A single phenylalanine is the only aromatic residue in an otherwise acid-rich site on the target, a bacterial Rieske domain-containing protein. The binder is an antibody Fv. All structures and binding outcomes here are computed predictions, and none comes from an experiment.

Target sequence: MHATALCPLNDLCNGTIGSAFLENGRRIAIYHVDGNVYATDDRCTHGDASLADEGSLEGHTVECGLHLGAFDVRTGAATSAPCVHAIKTYPVEVRDGQVWLSAEAAACDAT

Starting Fv: VH: QVQLVQSGAEVKKPGASVKVSCKASGYTFINYVINWMRQAPGQGLEWMGWIRVYNGKTTYADKFQGRVTFTLDTSISTAYMELSRLRSDDTAVYYCARSPPFNGPFLYWGQGTLVTVSS VL: DVVMTQSPLSLPVTLGQPASISCRSSQSLVRGRGNRKLHWYLQKPGQSPQLLIYLASNRASGVPDRFSGSGSGTDFTLKISRVEAEDVGVYYCMQTLNGRPTFGQGTKLEIK

Computed backbone of the complex, before any changes:
């Protein structure tokens, strides 16, 4: 499987949240933190809220807009109540000014 | 390279409608939101609303609710703003701008479309 | 809607001198524990607005370091350490707190 280009890094301001759709139609949230990028499922595990549409990013912590639960974007770990379940992460990297979803993440999504 | 290219200037009579297009290129259209603003001559910027491209959901500023409609043609990466029942005080430059969802800044703007409403 | 109030509305500045623009909101622009939801734009004569500062204090790509943003809560400031001729135009603050953006009235900066 090939790595997938998601967007240029310069399209995603530092400290903001973007989004993309995987080939299977799943929406993911993409986080830019000081030149590094991270990705998670878009849906908050506490409620059916969108992290890209309604979330707020501070450092490596994304806060769900609906119920103020939070996750570490690097690991997916829930870091603030009411969220207690981790959110799925996707390995992404910056290469040649582009944000890439790695081929390994695409394979894991198939299981 | 991200670009938003708007349709040309329009002259309308009071009571008519106008439809402004905003053609996007250089990025994945469905991943972003299109905002619409206007600016009357010599006045400040005024947000009119947004449309979320992937699902077509809209939010309109209260002032324009009932007179403005945002639509999309995703096959040509184009957003439209239609303003009905035009009045002379609708004379303005109309802008589209791309944003990430909720809480993001407007990084890329269209060049603006002058709409003149005169009898 | 969140009301954004800028001062001054007109700002004549001597070339090379500092300038400061204030933006006050009718409610706090800090969401939860997240970033401050306040942005600054410059509209040069005859042009579309361009992003200068986002999330209160971050410079957009290509913006000179003489521009800086600060503030929190309801009070925010844009500073230009040394005004240059190319800085002429109208400056706007904009909030994105609740998915219904609103702008300040604008501050017209001009060289006196």
């Amino acid at each position: 499987m090939h790595a997938t280009a998601l967007c240029p890094l310069n399209d995603l301001c530092n400290g903001t949240i973007g989004s993309a759709f995987l080939e299977n139609g799943r929406r993911i949230a993409i986080y830019h933190v000081d030149g590094n990028v991270y990705a998670t499922d878009d849906r908050c595990t506490h409620g059916d809220a969108s992290l890209a549409d309604e979330g707020s990013l501070e450092g490596h912590t994304v806060e769900c807009g609906l119920h103020l639960g939070a996750f570490d974007v690097r690991t997916g770990a829930a870091t603030s109540a009411p969220c207690v379940h981790a959110i799925k992460t996707y390995p992404v990297e910056v290469r040649d000014g582009q944000v890439w979803l790695s081929a390994e993440a695409a394979a894991c999504d198939a299981t | 390279q991200v670009q938003l290219v708007q349709s040309g200037a329009e002259v309308k009579k009071p009571g008519a409608s106008v439809k402004v297009s905003c053609k996007a290129s250089g990025y994945t259209f469905i991943n972003y939101v299109i905002n619409w603003m206007r600016q009357a001559p010599g006045q400040g910027l005024e947000w009119m609303g947004w449309i979320r491209v992937y699902n077509g959901k809209t939010t309109y500023a209260d002032k324009f609710q009932g007179r403005v409609t945002f639509t999309l043609d995703t096959s040509i990466s184009t957003a439209y703003m239609e303003l009905s029942r035009l009045r002379s005080d609708d004379t303005a430059v109309y802008y589209c701008a791309r944003s990430p969802p909720f809480n993001g800044p407007f990084l890329y703007w269209g060049q603006g479309t002058l709409v003149t409403v005169s009898s | 809607d969140v009301v954004m109030t800028q001062s001054p509305l007109s700002l004549p500045v001597t070339l090379g001198q500092p300038a400061s623009i204030s933006c006050r909101s009718s409610q706090s622009l800090v969401r939860g524990r997240g970033n401050r939801k306040l942005h600054w734009y410059l509209q040069k004569p005859g042009q579309s607005p361009q992003l200068l500062i986002y999330l209160a204090s971050n410079r957009a790509s290509g913006v000179p370091d003489r521009f800086s943003g600060s503030g929190s809560g309801t009070d925010f400031t844009l500073k230009i350490s040394r005004v240059e001729a190319e800085d002429v135009g109208v400056y706007y603050c904009m909030q994105t707190l609740n998915g219904r953006p609103t702008f300040g009235q604008g501050t017209k900066l001009e060289i006196k």

Numbering is sequential along each chain. At the start, heavy-chain Ile30 and Tyr54 rest against that phenylalanine, target Phe21, while heavy-chain Arg52 and Arg98 form salt bridges with target Asp53 and Asp11, respectively. The light chain meets the target around Asn14 and Ser56. Each variant is built on the incumbent, the best design so far.

## Variant 1

Does the variant with heavy-chain R98D, F102K and Y108L retain less affinity than the starting design?

Result: Yes, far less is predicted, and no reliable pose emerges. In the incumbent, heavy-chain Arg98 and Tyr108 both bond to target Asp11, and Phe102 lies against target Asp53 and Glu54. An aspartate facing Asp11 plausibly repels it, though the three changes cannot be separated.

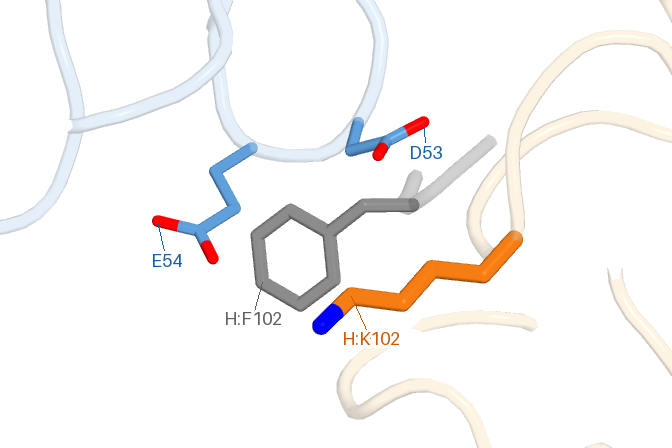
Heavy-chain F102K beside target Asp53 and Glu54, with the old side chain gray, the new one orange and target residues blue. Only one of the repeated predictions is pictured each time, with dashes for its possible hydrogen bonds; the text follows the consensus of the predictions, so the two can differ.

## Variant 2

Do heavy-chain N31G and light-chain Y54F impair binding?

Result: Yes, predicted binding is severely impaired, with no dependable pose. Glycine removes a side chain that touches target Ser19 and Ala20. Phenylalanine lacks the hydroxyl with which light-chain Tyr54 can bond to the backbone of target Asn14. Either loss could matter.

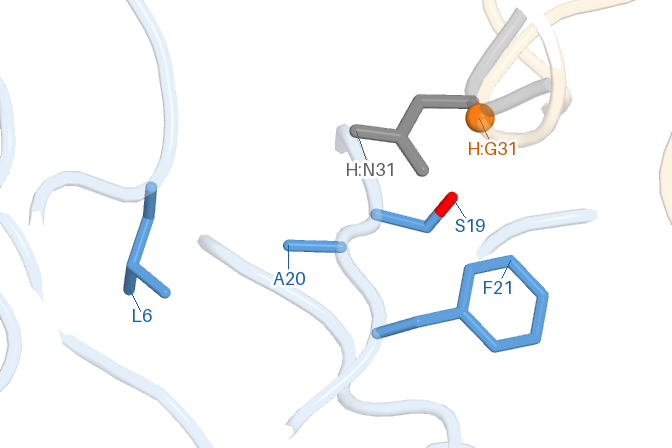
Heavy-chain N31G near target Leu6, Ser19, Ala20 and Phe21.

## Variant 3

How do heavy-chain R52Y and light-chain R31Y affect recognition of the target?

Result: Modelled recognition suffers greatly, and the Fv cannot be placed with confidence. Heavy-chain Arg52 normally pairs with target Asp53, and light-chain Arg31 bonds to the backbone of target Glu54. Removing two positive charges probably suits this acidic loop poorly.

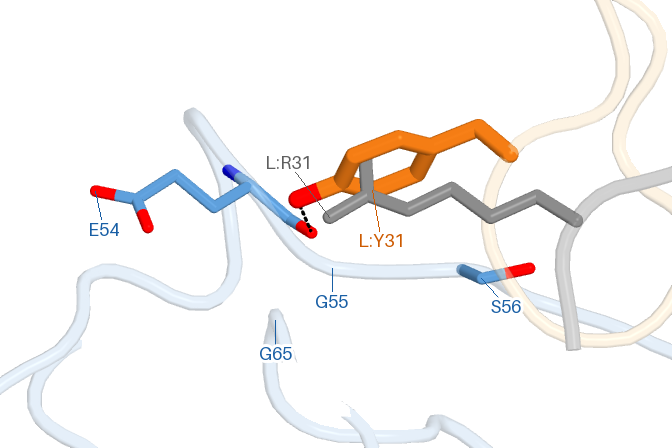
Light-chain R31Y near target Glu54, Gly55, Ser56 and Gly65.

## Variant 4

Does the variant with heavy-chain G104P and light-chain T96I retain less affinity than the incumbent?

Result: Yes, computed affinity is far lower, and the pose is uncertain. Neither original residue touches the target steadily, so contacts do not explain this. Proline may forbid a CDR-H3 backbone shape that glycine allows.

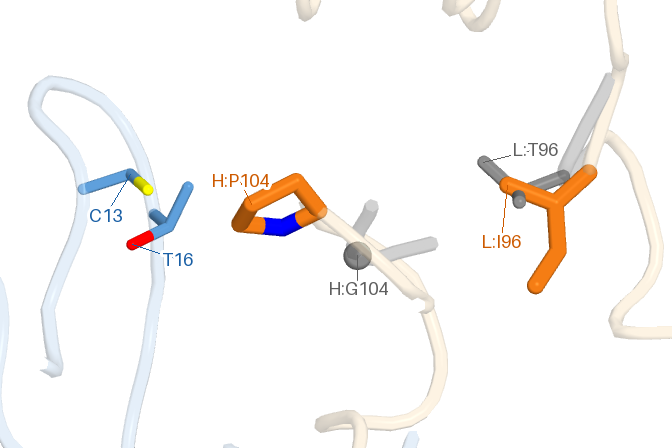
Heavy-chain G104P and light-chain T96I with target Cys13 and Thr16.

## Variant 5

Do heavy-chain N31F and Y108T, with light-chain R31T, impair binding?

Result: Yes, predicted binding falls sharply, leaving no trustworthy pose. A bulky ring replaces the asparagine beside target Ser19 and Ala20. The short threonines probably cannot reach their predecessors' hydrogen-bond partners, target Asp11 and the Glu54 backbone.

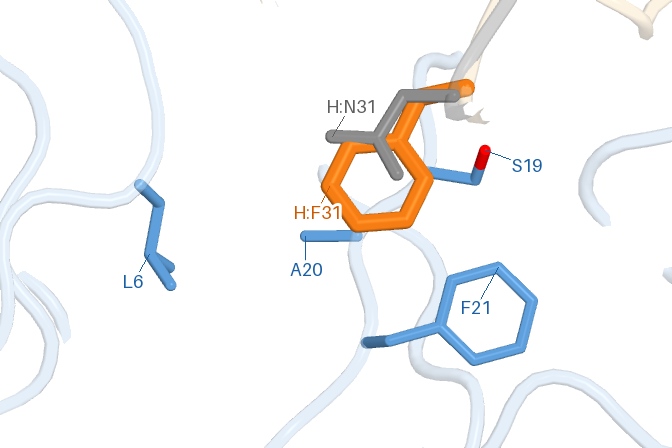
Heavy-chain N31F, laid onto the incumbent's pose, near target Ser19, Ala20 and Phe21.

## Variant 6

What do light-chain G34N, N58K and P101A do to recognition?

Result: Predicted recognition improves, and all three changes pass into the new incumbent. Light-chain Asn34 only grazes target Glu58, Lys58 brushes target Asn14 and Gly15, and Ala101 makes no lasting contact. Elsewhere, heavy-chain Phe102 gains a backbone-to-backbone hydrogen bond with target Ala52, while heavy-chain Asn31 loses its packing against target Ala20. The benefit may be indirect, through loop shape or added positive charge.

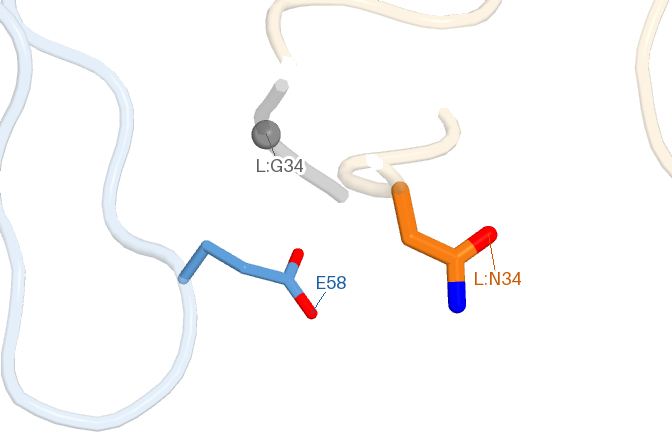
Light-chain G34N beside target Glu58, with the old binder laid onto the new pose.

## Variant 7

Does the variant with heavy-chain P101L and light-chain L38V retain less affinity than the incumbent?

Result: Yes, much less is expected, and no convincing pose appears. Heavy-chain Pro101 fits against target Gly18, Ala52 and Asp53, where leucine may be too large. Light-chain Leu38 has no steady target contact, so any effect there is probably internal.

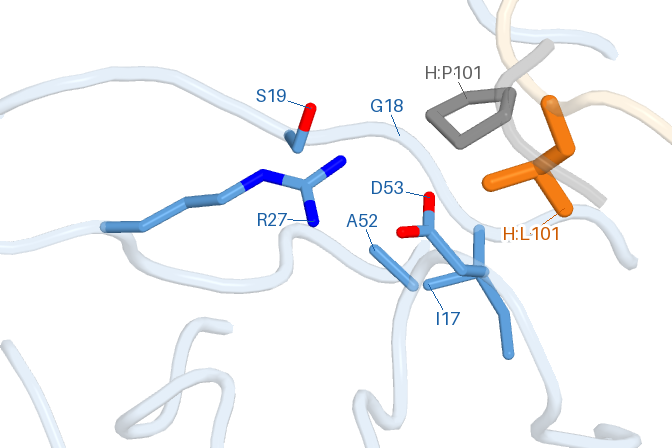
Heavy-chain P101L near target Gly18, Ala52 and Asp53.

## Variant 8

Do heavy-chain I30T and light-chain R33N and A60F impair binding?

Result: Yes, modelled binding is impaired. Threonine only skims target Phe21, which isoleucine covers, and heavy-chain Phe102 loses its backbone bond to target Ala52. Light-chain residue 33 stays marginal at target Glu63. Gains include light-chain Phe60 meeting target Cys13, but the losses seem to outweigh them.

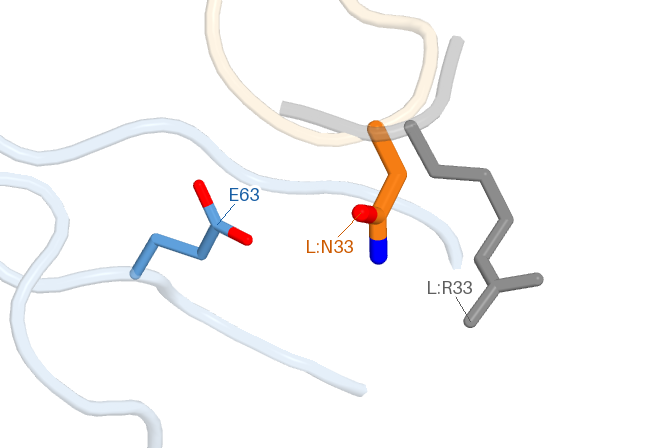
Light-chain R33N beside target Glu63.

## Variant 9

How does recognition respond to heavy-chain P101L with light-chain A60F and T96A?

Result: Computed recognition suffers. The pose shifts, and the leucine lies along target Thr16, Ile17 and Gly18, giving up Ala52 and Asp53. Heavy-chain Ile30 leaves target Phe21, and heavy-chain Arg52 approaches the like-charged target Arg27. Light-chain Phe60 again reaches target Cys13, while Ala96 has no steady contact. Proline may help hold the interface in register.

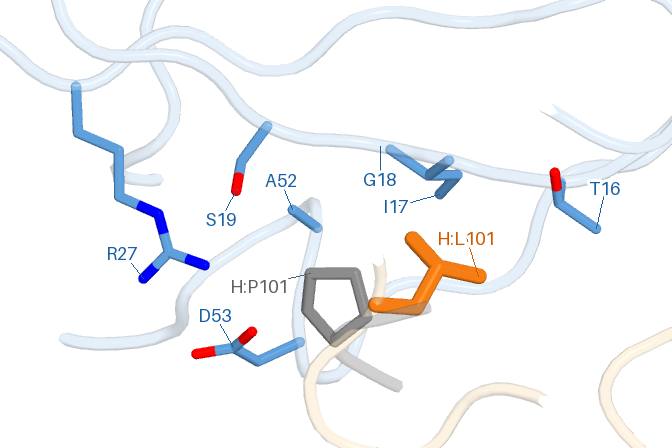
Heavy-chain P101L with target Thr16, Ile17, Gly18, Ala52 and Asp53.

## Variant 10

Does the variant with heavy-chain Y54P and light-chain R33Y and N34P retain less affinity than the incumbent?

Result: Yes, predicted affinity drops steeply, without a reliable pose. In the incumbent, heavy-chain Tyr54 lies against target Phe21 and Arg27 and hydrogen-bonds to Arg27 and Asp53. Proline offers neither its aromatic ring nor its hydroxyl. The replaced light-chain residues touch the target only lightly, though proline could also distort their loop.

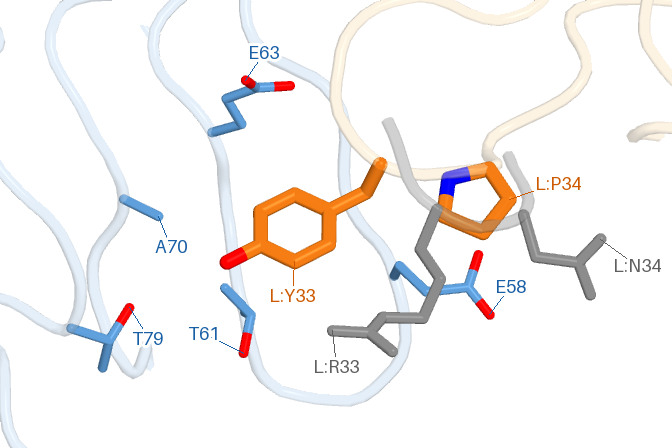
Light-chain R33Y and N34P near target Glu58, Thr61 and Glu63.

## Variant 11

Do heavy-chain F102L and light-chain G32A and Y54F impair binding?

Result: Yes, computed binding is greatly impaired. The leucine keeps target Asp53 but loses Glu54 and the backbone bond to Ala52. The alanine loses a faint contact with target Glu63. Light-chain Phe54 still covers target Cys13 and Asn14, but loses Thr16 and the bond to the Asn14 backbone. Both variants lacking this hydroxyl fare badly, which suggests a role without isolating it.

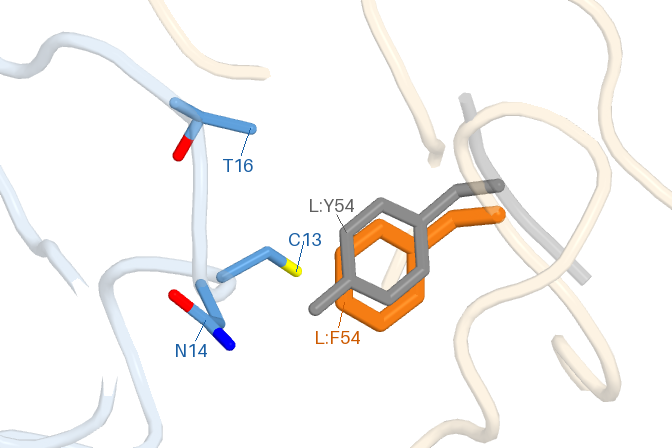
Light-chain Y54F beside target Cys13, Asn14 and Thr16.

## Variant 12

What is the effect of heavy-chain R98Y, P101W and F102K on recognition?

Result: Predicted recognition suffers. The lysine gains a salt bridge with target Glu54, but the tyrosine forfeits the one with target Asp11. The tryptophan sits on target Thr16 instead of proline's partners, and heavy-chain Arg52 again nears target Arg27. One new charge pair apparently cannot repay these disruptions.

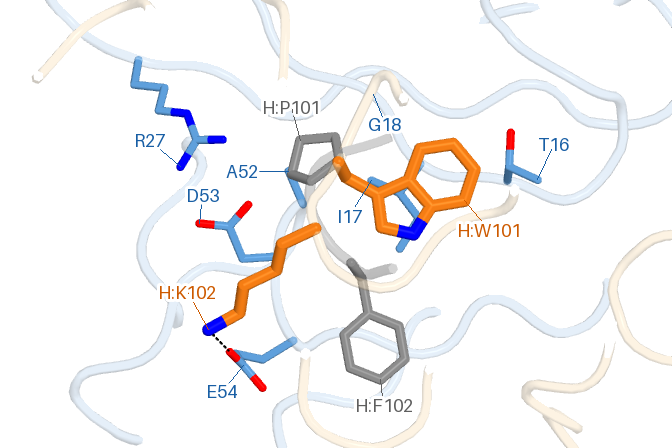
Heavy-chain P101W and F102K with target Thr16, Ala52, Asp53 and Glu54.

## Variant 13

Does the variant with heavy-chain Y32R, R52N and R98A retain less affinity than the incumbent?

Result: Yes, it is predicted to retain less. Heavy-chain Arg32 takes over the salt bridge to target Asp11 that Ala98 cannot make. Heavy-chain Asn52, however, offers target Asp53 only a neutral hydrogen bond, and the backbone bond to target Ala52 disappears. Asp53 may need a charged partner.

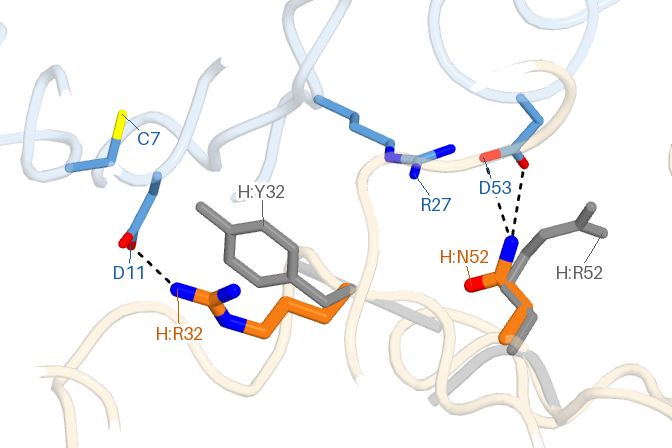
Heavy-chain Y32R and R52N with target Cys7, Asp11, Arg27 and Asp53.

## Variant 14

Do heavy-chain Y54F and light-chain R31H and K58T impair binding?

Result: Yes, modelled binding is far weaker. The phenylalanine preserves packing against target Phe21 and Arg27 but cannot hydrogen-bond to Arg27 or Asp53, and heavy-chain Arg52 ends up near target Arg27. The histidine bonds to target Ser56 instead of the Glu54 backbone, and the threonine loses lysine's faint contacts. The missing hydroxyl may help organise this cluster of charges, but it is not tested alone.

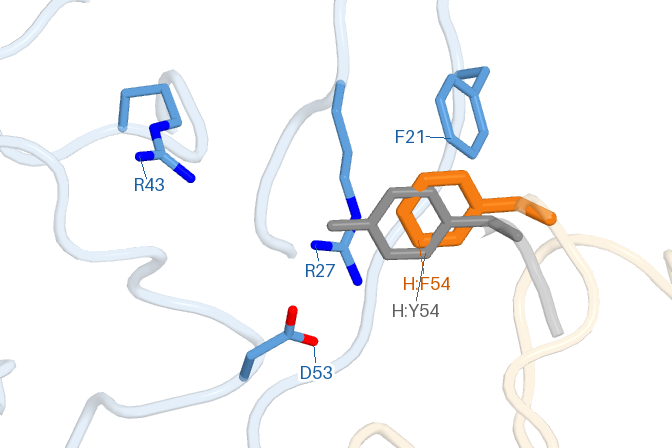
Heavy-chain Y54F among target Phe21, Arg27, Arg43 and Asp53.

## Variant 15

How do heavy-chain P105L and light-chain T96A affect recognition?

Result: Computed recognition improves, and both changes join the incumbent. Where proline merely brushes target Thr16, leucine settles against target Cys13, a suitable nonpolar partner. Light-chain Ala96 has no steady contact, but the backbone of light-chain Arg33 gains a bond to target Glu58. Hydrogen bonds to target Ser19 and Ala52 are lost, as is heavy-chain Phe102's packing against target Asp53. Leucine is the likelier contributor, though alanine may help indirectly.

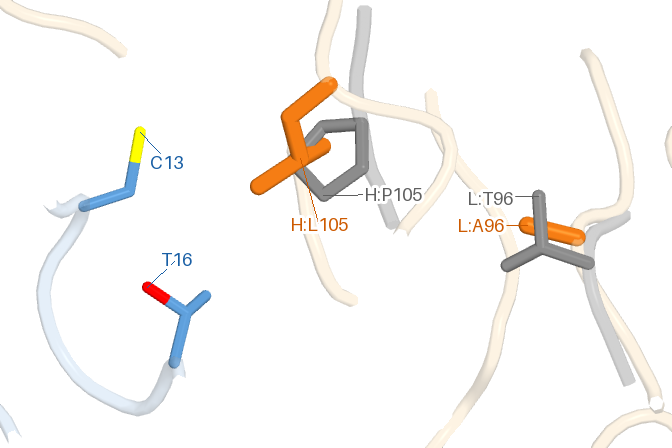
Heavy-chain P105L and light-chain T96A with target Cys13 and Thr16.

## Variant 16

Does the variant with heavy-chain N31T and P101M retain less affinity than the incumbent?

Result: Yes, expected affinity is lower. Threonine, like the asparagine it replaces, makes only glancing contacts. Methionine keeps target Gly18 and Ala52 and adds Asp53. Yet heavy-chain Tyr54 lets go of target Arg27, and heavy-chain Arg52 stops packing against target Asp53, so the longer side chain may displace its neighbours.

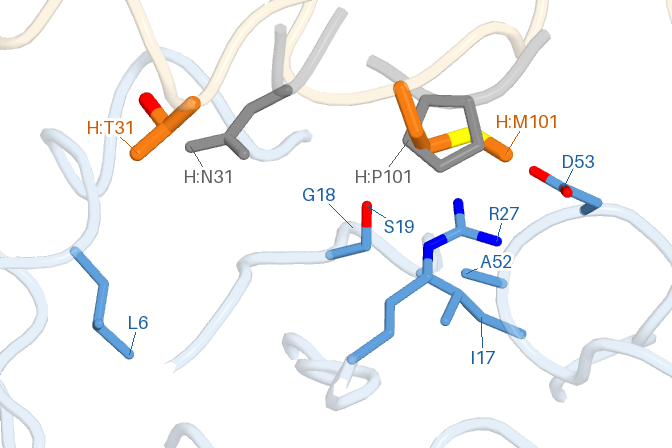
Heavy-chain P101M and N31T near target Gly18, Ser19, Ala52 and Asp53.

## Variant 17

Do heavy-chain Y54I and light-chain R31G impair binding?

Result: Yes, predicted binding is heavily impaired. Isoleucine still meets target Phe21 but loses both packing and hydrogen bonding to target Arg27. Glycine removes several light contacts and may loosen CDR-L1, where light-chain Arg33 loses its backbone bond to target Glu58.

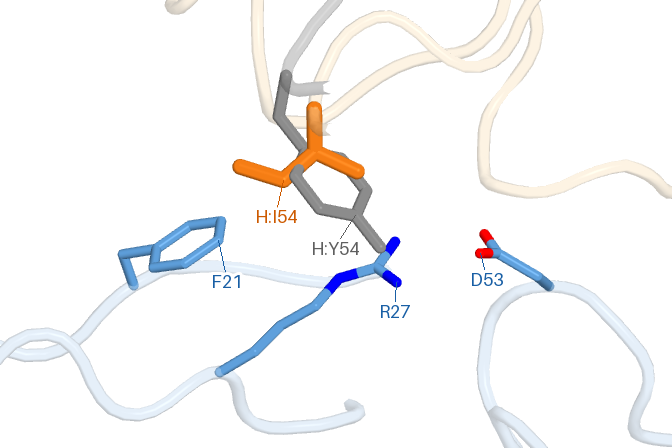
Heavy-chain Y54I beside target Phe21, Arg27 and Asp53.

## What the target wants

The best design is variant 15, carrying heavy-chain P105L and light-chain G34N, N58K, T96A and P101A. It is predicted to bind far better than the start, with moderate confidence in its interface.

Final Fv: VH: QVQLVQSGAEVKKPGASVKVSCKASGYTFINYVINWMRQAPGQGLEWMGWIRVYNGKTTYADKFQGRVTFTLDTSISTAYMELSRLRSDDTAVYYCARSPPFNGLFLYWGQGTLVTVSS VL: DVVMTQSPLSLPVTLGQPASISCRSSQSLVRGRNNRKLHWYLQKPGQSPQLLIYLASKRASGVPDRFSGSGSGTDFTLKISRVEAEDVGVYYCMQALNGRATFGQGTKLEIK

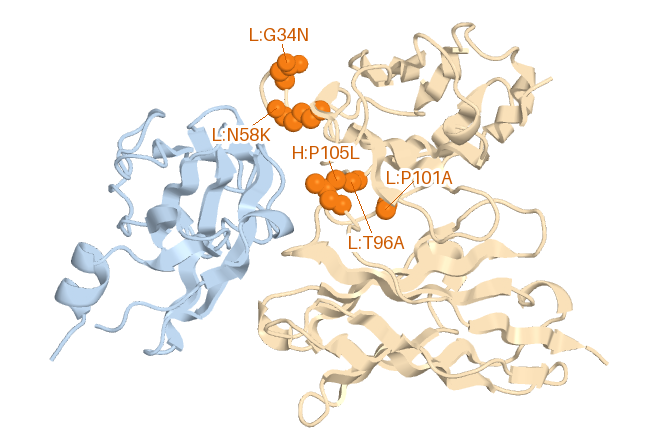
The whole final complex, with the target pale blue, the binder pale orange and side chains that differ from the start as orange spheres.

The predictions favor heavy-chain arginines at 52 and 98 to pair with target Asp53 and Asp11. They favor nonpolar heavy-chain side chains elsewhere: Ile30 on target Phe21, compact Pro101 against target Gly18 and Ala52, and Leu105 and Leu107 on target Cys13.

Tyrosines suit places that offer both packing and a hydrogen bond: heavy-chain Tyr54 at target Phe21 and Arg27, heavy-chain Tyr32 at target Asp11, and light-chain Tyr54 at target Cys13 and Asn14. Light-chain Arg33, Asn34 and Asn35 hydrogen-bond along the target strand from Ser56 to Glu58, the first two through their backbones.

Because every variant combines changes, these preferences remain inferences. The predictions argue against removing the salt-bridging arginines, dropping the hydroxyl of either Tyr54, enlarging heavy-chain Pro101, replacing light-chain Arg31 or adding prolines to the binding loops.